Interviewer: The target is a DUF2306 domain-containing protein from Caulobacteraceae, and the design is a 64-residue minibinder.

The target sequence is: ARPWLALHAALAGAALMIGPFQFLPWVRNRRSLHRTLGKAYVASCLISGLAGFILSFGSTAGPIAGFGFGTLAVVWIACTGQALRMAQARRFEEHRQWMIRSFALTFGAVTLRLYLPLSQVMGIEFLDAYRAIAWLAWVPNLMVAELYLRREMTRVGVAA

The starting binder is: SQERFVRLDKENNPKNMKAIIKFIRKVKEKEESGKLGDKELFKIIMEFFKDLVILDFQLALKMQ

Predicted structure:
């Protein structure tokens, strides 16, 4: 049996549902709630990321998709782990920045589900589309997050 | 086995498209009525995420 797929889907889904709440001011202002949900989010990402990494070795769409999902898993674990480390070090601005990167990768679950039906409307062969989407679902998301963070730091630096 | 995974994953495309259309329609309806605020948009987005999560989990169970 391959329970890793169900585990991955459930925990990635949990991360997707928890993550947006962690950015709401009224959640962040309630320290107990923020900590509890943050721990749940981080645990979900790390366990789902491990499951996703394991699944990437059994890629049914070939090595291009396997490397895409495998790289996503590694980067997702690294960003989320770094977010945890920054919180433990009480470096809360850096924690926020790494959480933004982490959620951009978590959002890949949404962008994947947007791109697959769109590719079928465009007439792209399903396996070819799937191989491309293994990378397109998360790489642009992370790039947007990095651009946002760079511009935010520039605005803060100028205002200072 | 690979063809089975492709077929099952492909079967979810119409369901995911329905979720996308539902999301778009709800946003348009609230925008056109002038009732689209941040709280309403957040609710619509979370419903959309929930729809996708449920579909993904159901697919994962079928692939077991």
């Amino acid at each position: 049996a391959r329970p890793w797929l169900a585990l991955h889907a459930a925990l990635a889904g949990a991360a997707l549902m928890i993550g947006p709440f962690q950015f709401l001011p009224w959640v962040r202002n309630r320290r107990s709630l923020h900590r509890t949900l943050g721990k749940a989010y981080v645990a979900s990402c790390l366990i789902s990321g491990l499951a996703g990494f394991i699944l990437s070795f059994g890629s049914t769409a070939g090595p291009i998709a396997g490397f895409g999902f495998g790289t996503l898993a590694v980067v997702w674990i690294a960003c989320t782990g770094q977010a945890l480390r920054m919180a433990q070090a009480r470096r809360f601005e850096e924690h926020r920045q790494w959480m933004i990167r982490s959620f951009a990768l978590t959002f890949g679950a949404v962008t994947l589900r947007l791109y697959l039906p769109l590719s079928q409307v465009m007439g792209i062969e399903f396996l070819d589309a799937y191989r491309a989407i293994a990378w397109l679902a998360w790489v642009p998301n992370l790039m947007v997050a990095e651009l946002y963070l760079r511009r935010e730091m520039t605005r803060v630096g100028v205002a200072a | 086995s690979q063809e089975r995974f492709v077929r099952l994953d492909k079967e979810n495309n119409p369901k995911n498209m329905k979720a996308i259309i539902k999301f778009i329609r709800k946003v348009k309806e609230k925008e056109e009525s002038g009732k689209l605020g941040d709280k309403e948009l957040f609710k619509i987005i979370m419903e959309f995420f929930k729809d996708l999560v449920i579909l993904d989990f159901q697919l994962a169970l079928k692939m077991q």

What is the site like?

Designer: It is mostly helical and hydrophobic. The binder's first helix runs past target T60, P117 and F126, while its second covers target L5, M17, F21 and V110. Both meet the target's charged R113. Every structure and binding effect here is a computed estimate, presumably sensible but never measured.

Interviewer: Call the best design so far the template. What does the first substitution, L52E, do to it?

Designer: It is predicted to be severely damaging. Leucine in the second helix rests against target V110 and R113, whereas the glutamate variant cannot be placed reliably. A nearby arginine might seem to invite an acid, but burying a charge beside valine probably costs too much.

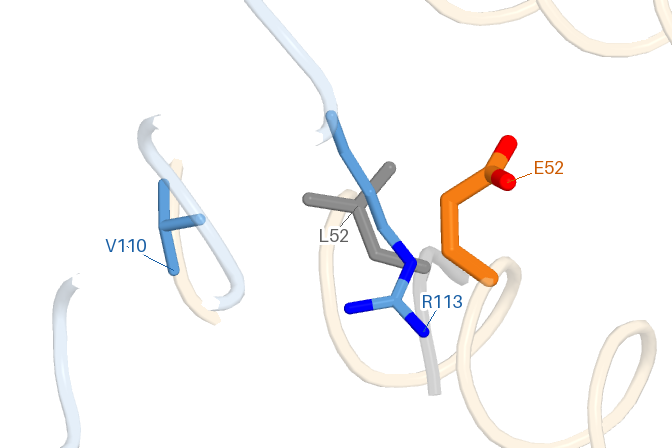
L52E beside target V110 and R113, with the old side chain gray, the new one orange and target residues blue. The close-ups each come from a single predicted structure, whose polar contacts are dashed; the text follows the consensus of the predictions, so the two can differ.

Interviewer: What about N13V, in the first helix?

Designer: This is predicted to be advantageous, and it enters the template. Valine touches target L116 and P117 just as asparagine does, so the likely benefit is a small nonpolar group replacing an amide on a greasy patch. Among other shifts, binder D9 leaves target F126 and gains a hydrogen bond to target Y130.

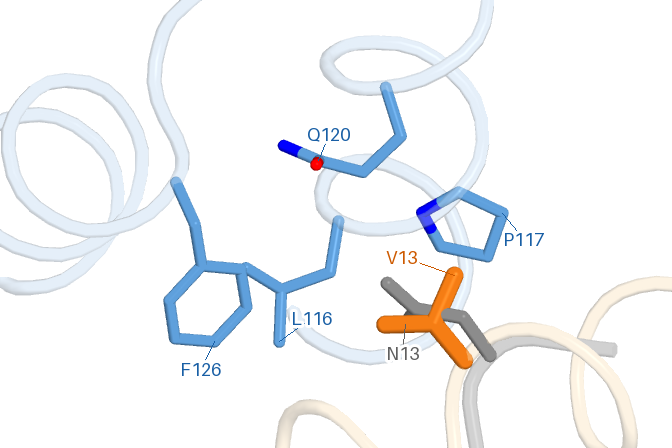
N13V with target L116, P117, Q120 and F126.

Interviewer: And K10Y, a turn earlier?

Designer: The predicted effect is very damaging. Lysine lies against target F126, and tyrosine additionally reaches target L116 and Q120. However, binder Q2 loses target S59, and binder A60 loses target L5. Accommodating the ring may disturb the fit elsewhere.

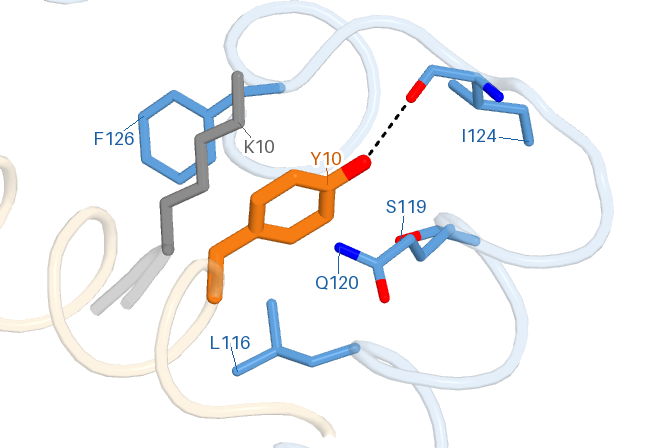
K10Y among target L116, Q120 and F126.

Interviewer: How does M63L fare, near the end of the second helix?

Designer: It is predicted to be advantageous and is carried forward. Both side chains meet target L5, and binder F5 now also reaches target L55. Leucine is less flexible than methionine and may settle more readily, though the contacts alone hardly distinguish them.

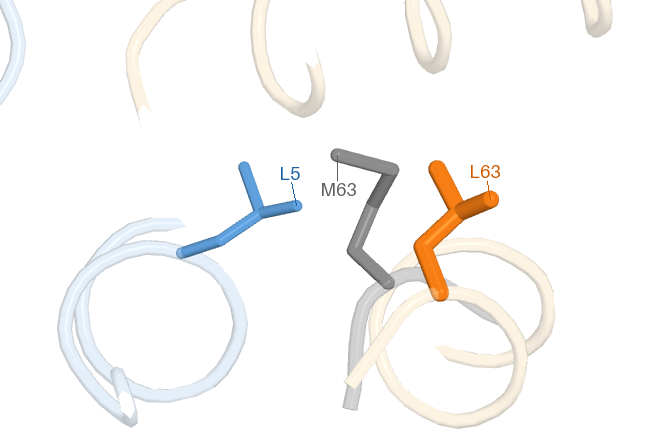
M63L next to target L5.

Interviewer: The next step is L8V. What happens?

Designer: That is expected to be damaging, so leucine stays. From the first helix it reaches target L5, which the shorter valine only grazes, and binder A60 also loses target A6. The position seems to need leucine's reach, and valine's weaker preference for helices may contribute.

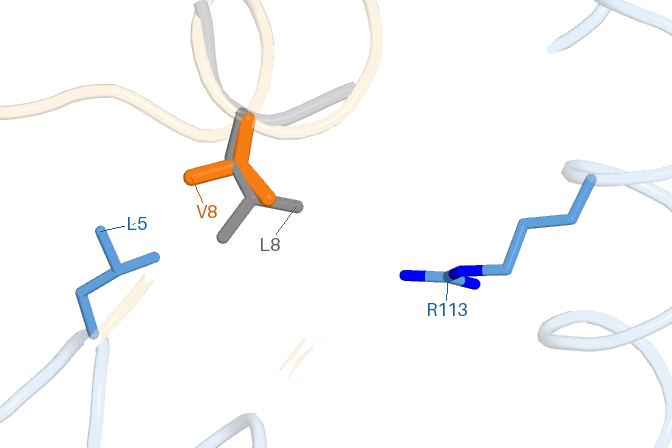
L8V with target L5 and R113.

Interviewer: What does S1K do at the binder's tip?

Designer: It too is predicted to be damaging. Serine, just ahead of the first helix, merely brushes target L55, and lysine is similarly marginal against target T60. Such faint contacts do not explain the result.

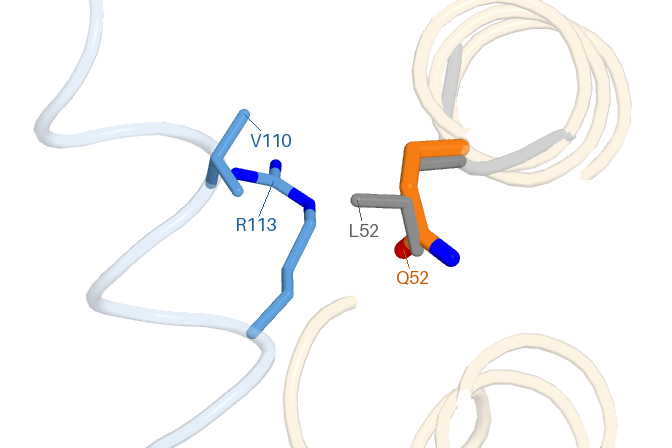
S1K near target T60, with the old binder overlaid on the new pose.

Interviewer: Back at position 52, what about L52Q?

Designer: Glutamine is predicted to be strongly damaging. It keeps leucine's contact with target R113 but loses target V110. Since a neutral amide and an acid both fare badly, the problem appears to go beyond charge: the position probably needs a hydrophobic surface against that valine.

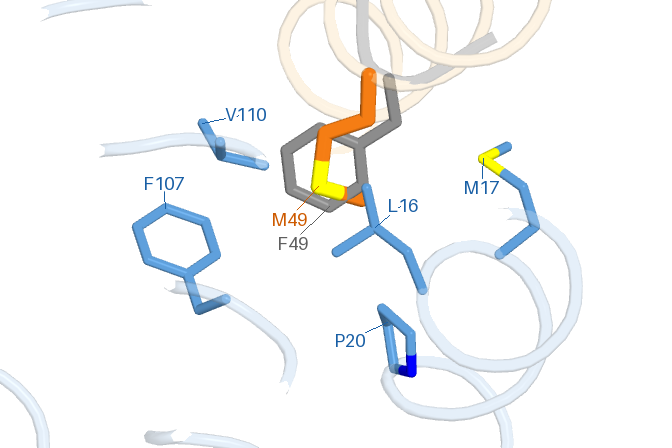
L52Q beside target V110 and R113.

Interviewer: And F49M, in the same helix?

Designer: It is predicted to be tolerated, with little change, and the template keeps phenylalanine. The ring meets target L16, P20, F107 and V110, and methionine retains all but P20. A flexible hydrophobic chain can apparently do much of the ring's job.

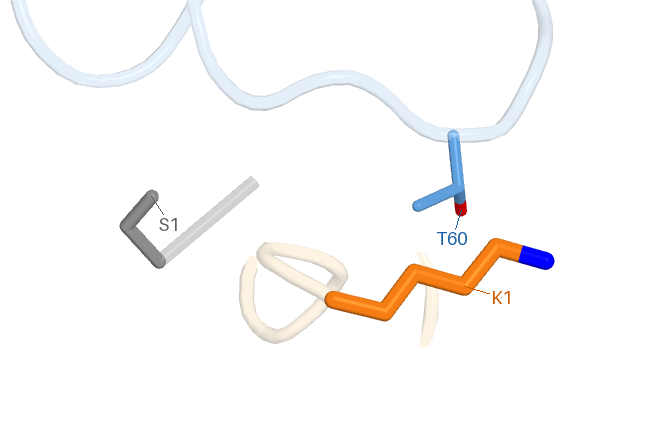
F49M among target L16, P20, F107 and V110.

Interviewer: What comes of V6W?

Designer: The prediction is that it is damaging. In the template, this first-helix valine touches target Y130. Tryptophan keeps that, adds target A61, F126 and L127, and forms a hydrogen bond with target T60, while binder F5 loses target F69. The contacts give no clear explanation, although the bulky ring may displace its neighbor.

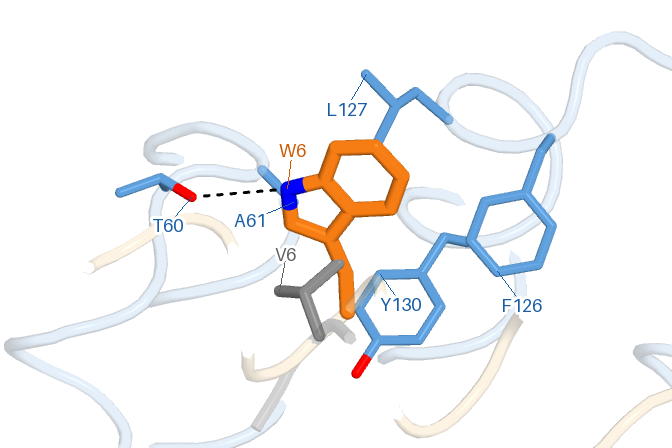
V6W with target T60, A61, F126, L127 and Y130.

Interviewer: How about L63P?

Designer: Proline is predicted to be damaging. Leucine's contact with target L5 gives way to a glancing touch on target R2. Binder L8 also loses target L5, and binder D9 loses a salt bridge to target R113. Proline lacks the backbone hydrogen a helix uses, so it may distort this end as well as shorten the side chain's reach.

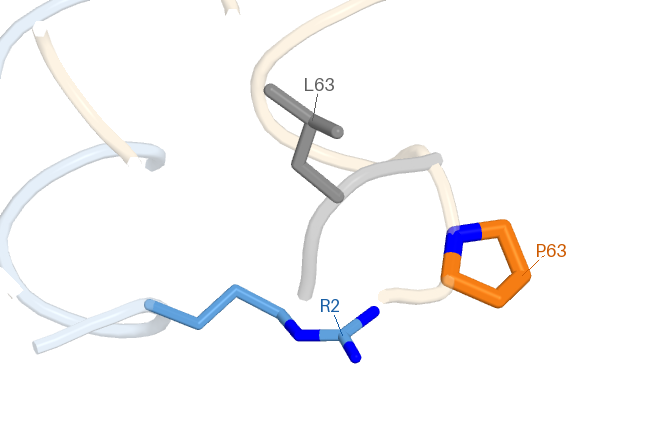
L63P near target R2, with the old binder overlaid on the new pose.

Interviewer: What does A60Q do, a turn back along that helix?

Designer: This step is predicted to be highly damaging. Glutamine meets target L5, as alanine does, but contacts vanish elsewhere, including binder D9 with target R113 and binder I20 with target P117. The longer side chain may shift how the whole binder sits.

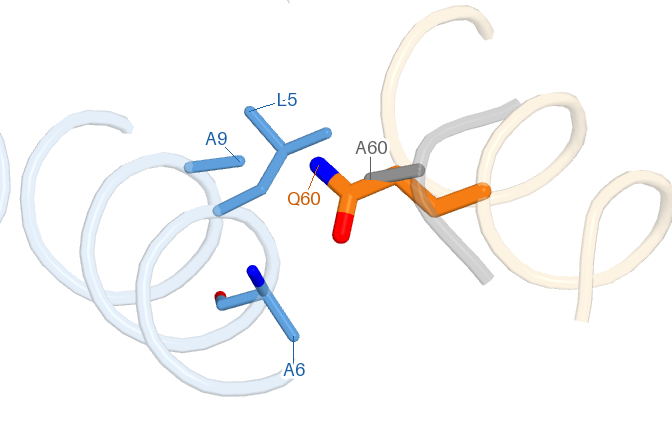
A60Q facing target L5, A6 and A9.

Interviewer: And V13W?

Designer: It is predicted to be severely damaging, so valine remains. Valine sits against target P117 in the template, while tryptophan leaves no trustworthy arrangement of the complex. Taken with N13V, this suggests a place that welcomes a nonpolar side chain provided it is compact.

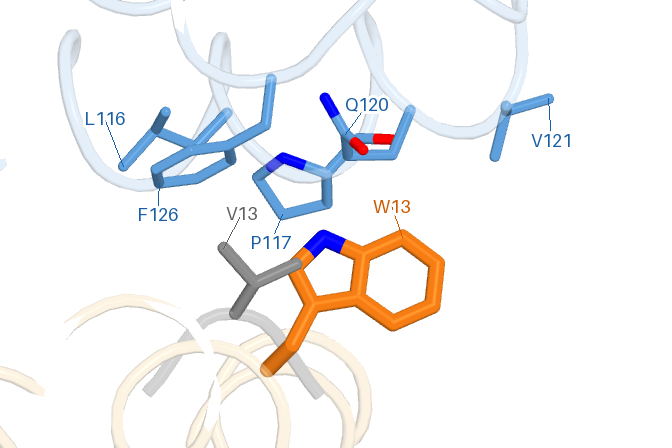
V13W with target L116, P117, Q120, V121 and F126.

Interviewer: What happens with D9Q, also in the first helix?

Designer: It is predicted to be advantageous, and this design becomes the template. Aspartate has a salt bridge to target R113, touches target L116 and Y130, and hydrogen-bonds to that tyrosine. Glutamine trades all this for contact with target F126. Meanwhile binder Q2 gains a hydrogen bond to the backbone of target T60 and reaches target L127, and binder F5 moves from target L5 to T60. Removing a partly buried charge may let the helix settle better, even at the price of a salt bridge.

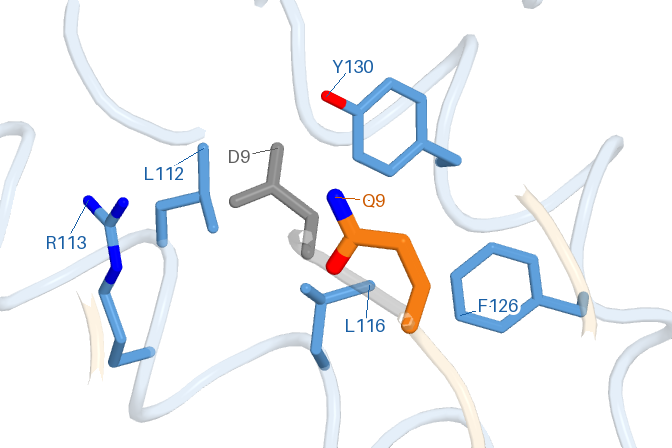
D9Q among target R113, L116, F126 and Y130.

Interviewer: On that template, how does A60L fare?

Designer: Leucine is expected to be very damaging. Where alanine touches only target L5, it also reaches target A6 and A9. Yet binder Q2 and F5 lose their new contacts with target T60. Extra bulk here may lever the first helix out of position.

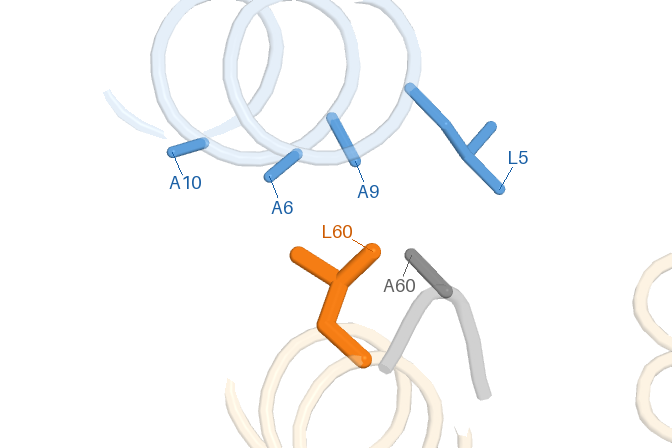
A60L facing target L5, A6, A9 and A10.

Interviewer: What about N16W?

Designer: A strongly damaging effect is predicted. This first-helix asparagine lies against target R113, and tryptophan extends to target L116 and P117 as well. The contacts do not account for the loss, though crowding around the arginine is possible.

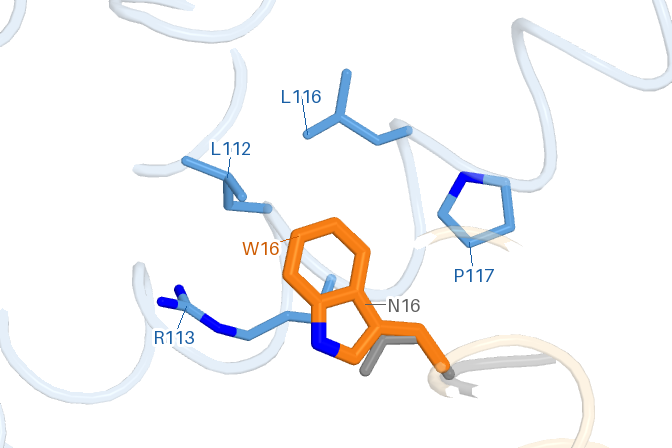
N16W beside target R113, L116 and P117.

Interviewer: And A60W?

Designer: That is also predicted to be highly damaging. Tryptophan exchanges alanine's contact with target L5 for target A6. Binder Q2 loses its hydrogen bond to target T60, and binder R4 comes close to the likewise positive target R2. With glutamine, leucine and tryptophan all faring badly, size is the likeliest common cause.

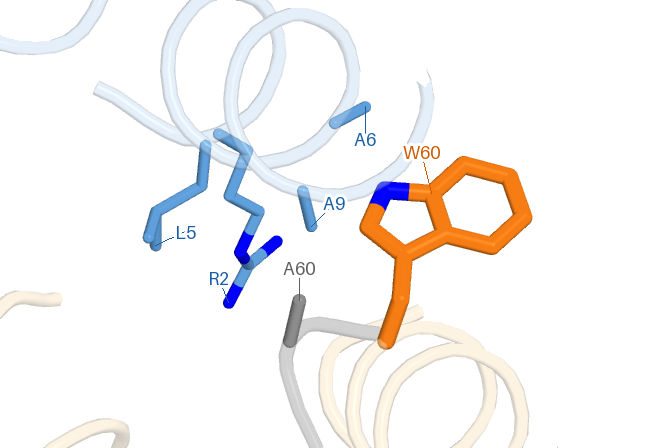
A60W with target R2, L5, A6 and A9.

Interviewer: What does F57L do in the second helix?

Designer: It is predicted to be tolerated, leaving the template unchanged. Phenylalanine covers target A6 and A10, while leucine keeps only A10. The contact with target A6 therefore seems dispensable.

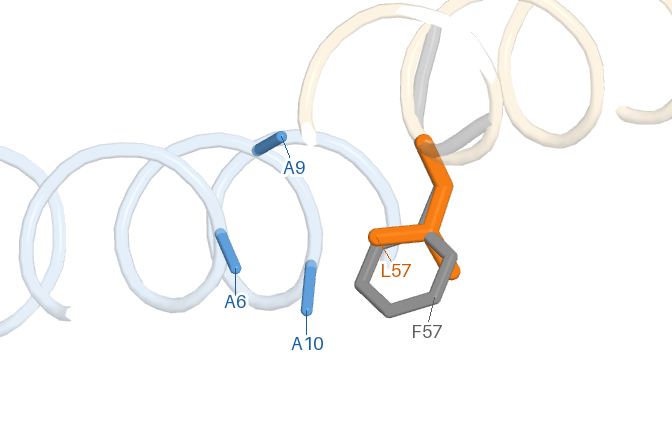
F57L opposite target A6, A9 and A10.

Interviewer: And F57Y?

Designer: Tyrosine is likewise predicted to be tolerated, with no clear gain, so phenylalanine stays. Both rings lie over target A6 and A10, and the added hydroxyl appears to matter little. These small target side chains may leave room for several shapes.

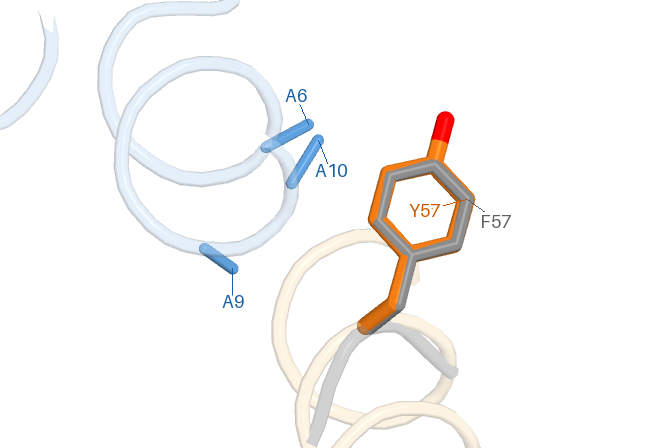
F57Y opposite target A6, A9 and A10.

Interviewer: Which design comes out best overall?

Designer: The one carrying N13V, M63L and D9Q. Together they are predicted to be highly advantageous relative to the start, and the interface is modelled with confidence.

Its sequence is: SQERFVRLQKENVPKNMKAIIKFIRKVKEKEESGKLGDKELFKIIMEFFKDLVILDFQLALKLQ

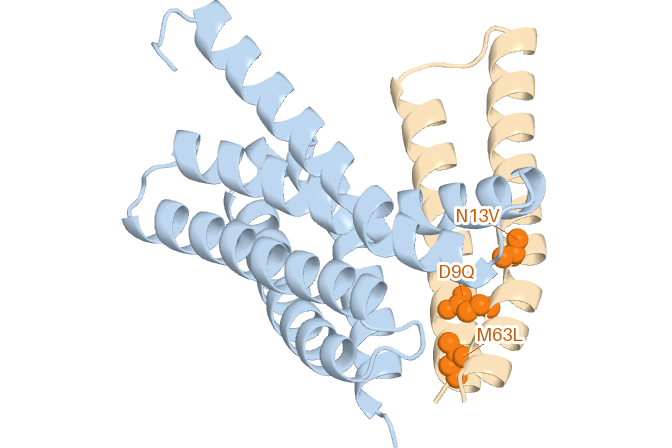
The whole final complex, with the target pale blue, the binder pale orange and the side chains from D9Q, N13V and M63L as orange spheres.

Interviewer: So what does this target want from a binder?

Designer: The predictions favor a largely hydrophobic face with carefully sized side chains. On the binder's second helix, F42, M46, F49 and V53 cover the region around target M17 and P20, and binder D56 forms a salt bridge with target R113. Of these, only position 49 is varied, and it accepts methionine. Binder position 52 favors leucine against target V110, position 63 favors leucine against target L5, and position 60 favors staying as small as alanine. Position 57 takes phenylalanine, leucine or tyrosine.

On the first helix, the predictions favor compact valine at 13 against target P117, neutral glutamine at 9 beside target F126, and leucine over valine at 8, with binder Q2 and F5 settled on target T60. They argue against polar residues at binder position 52, proline at 63, lysine at 1, added bulk at 60, and large aromatics at 6, 10, 13 and 16. A side chain that touches more of this target often gives weaker predicted binding, so the fit of both helices matters more than the reach of any one residue.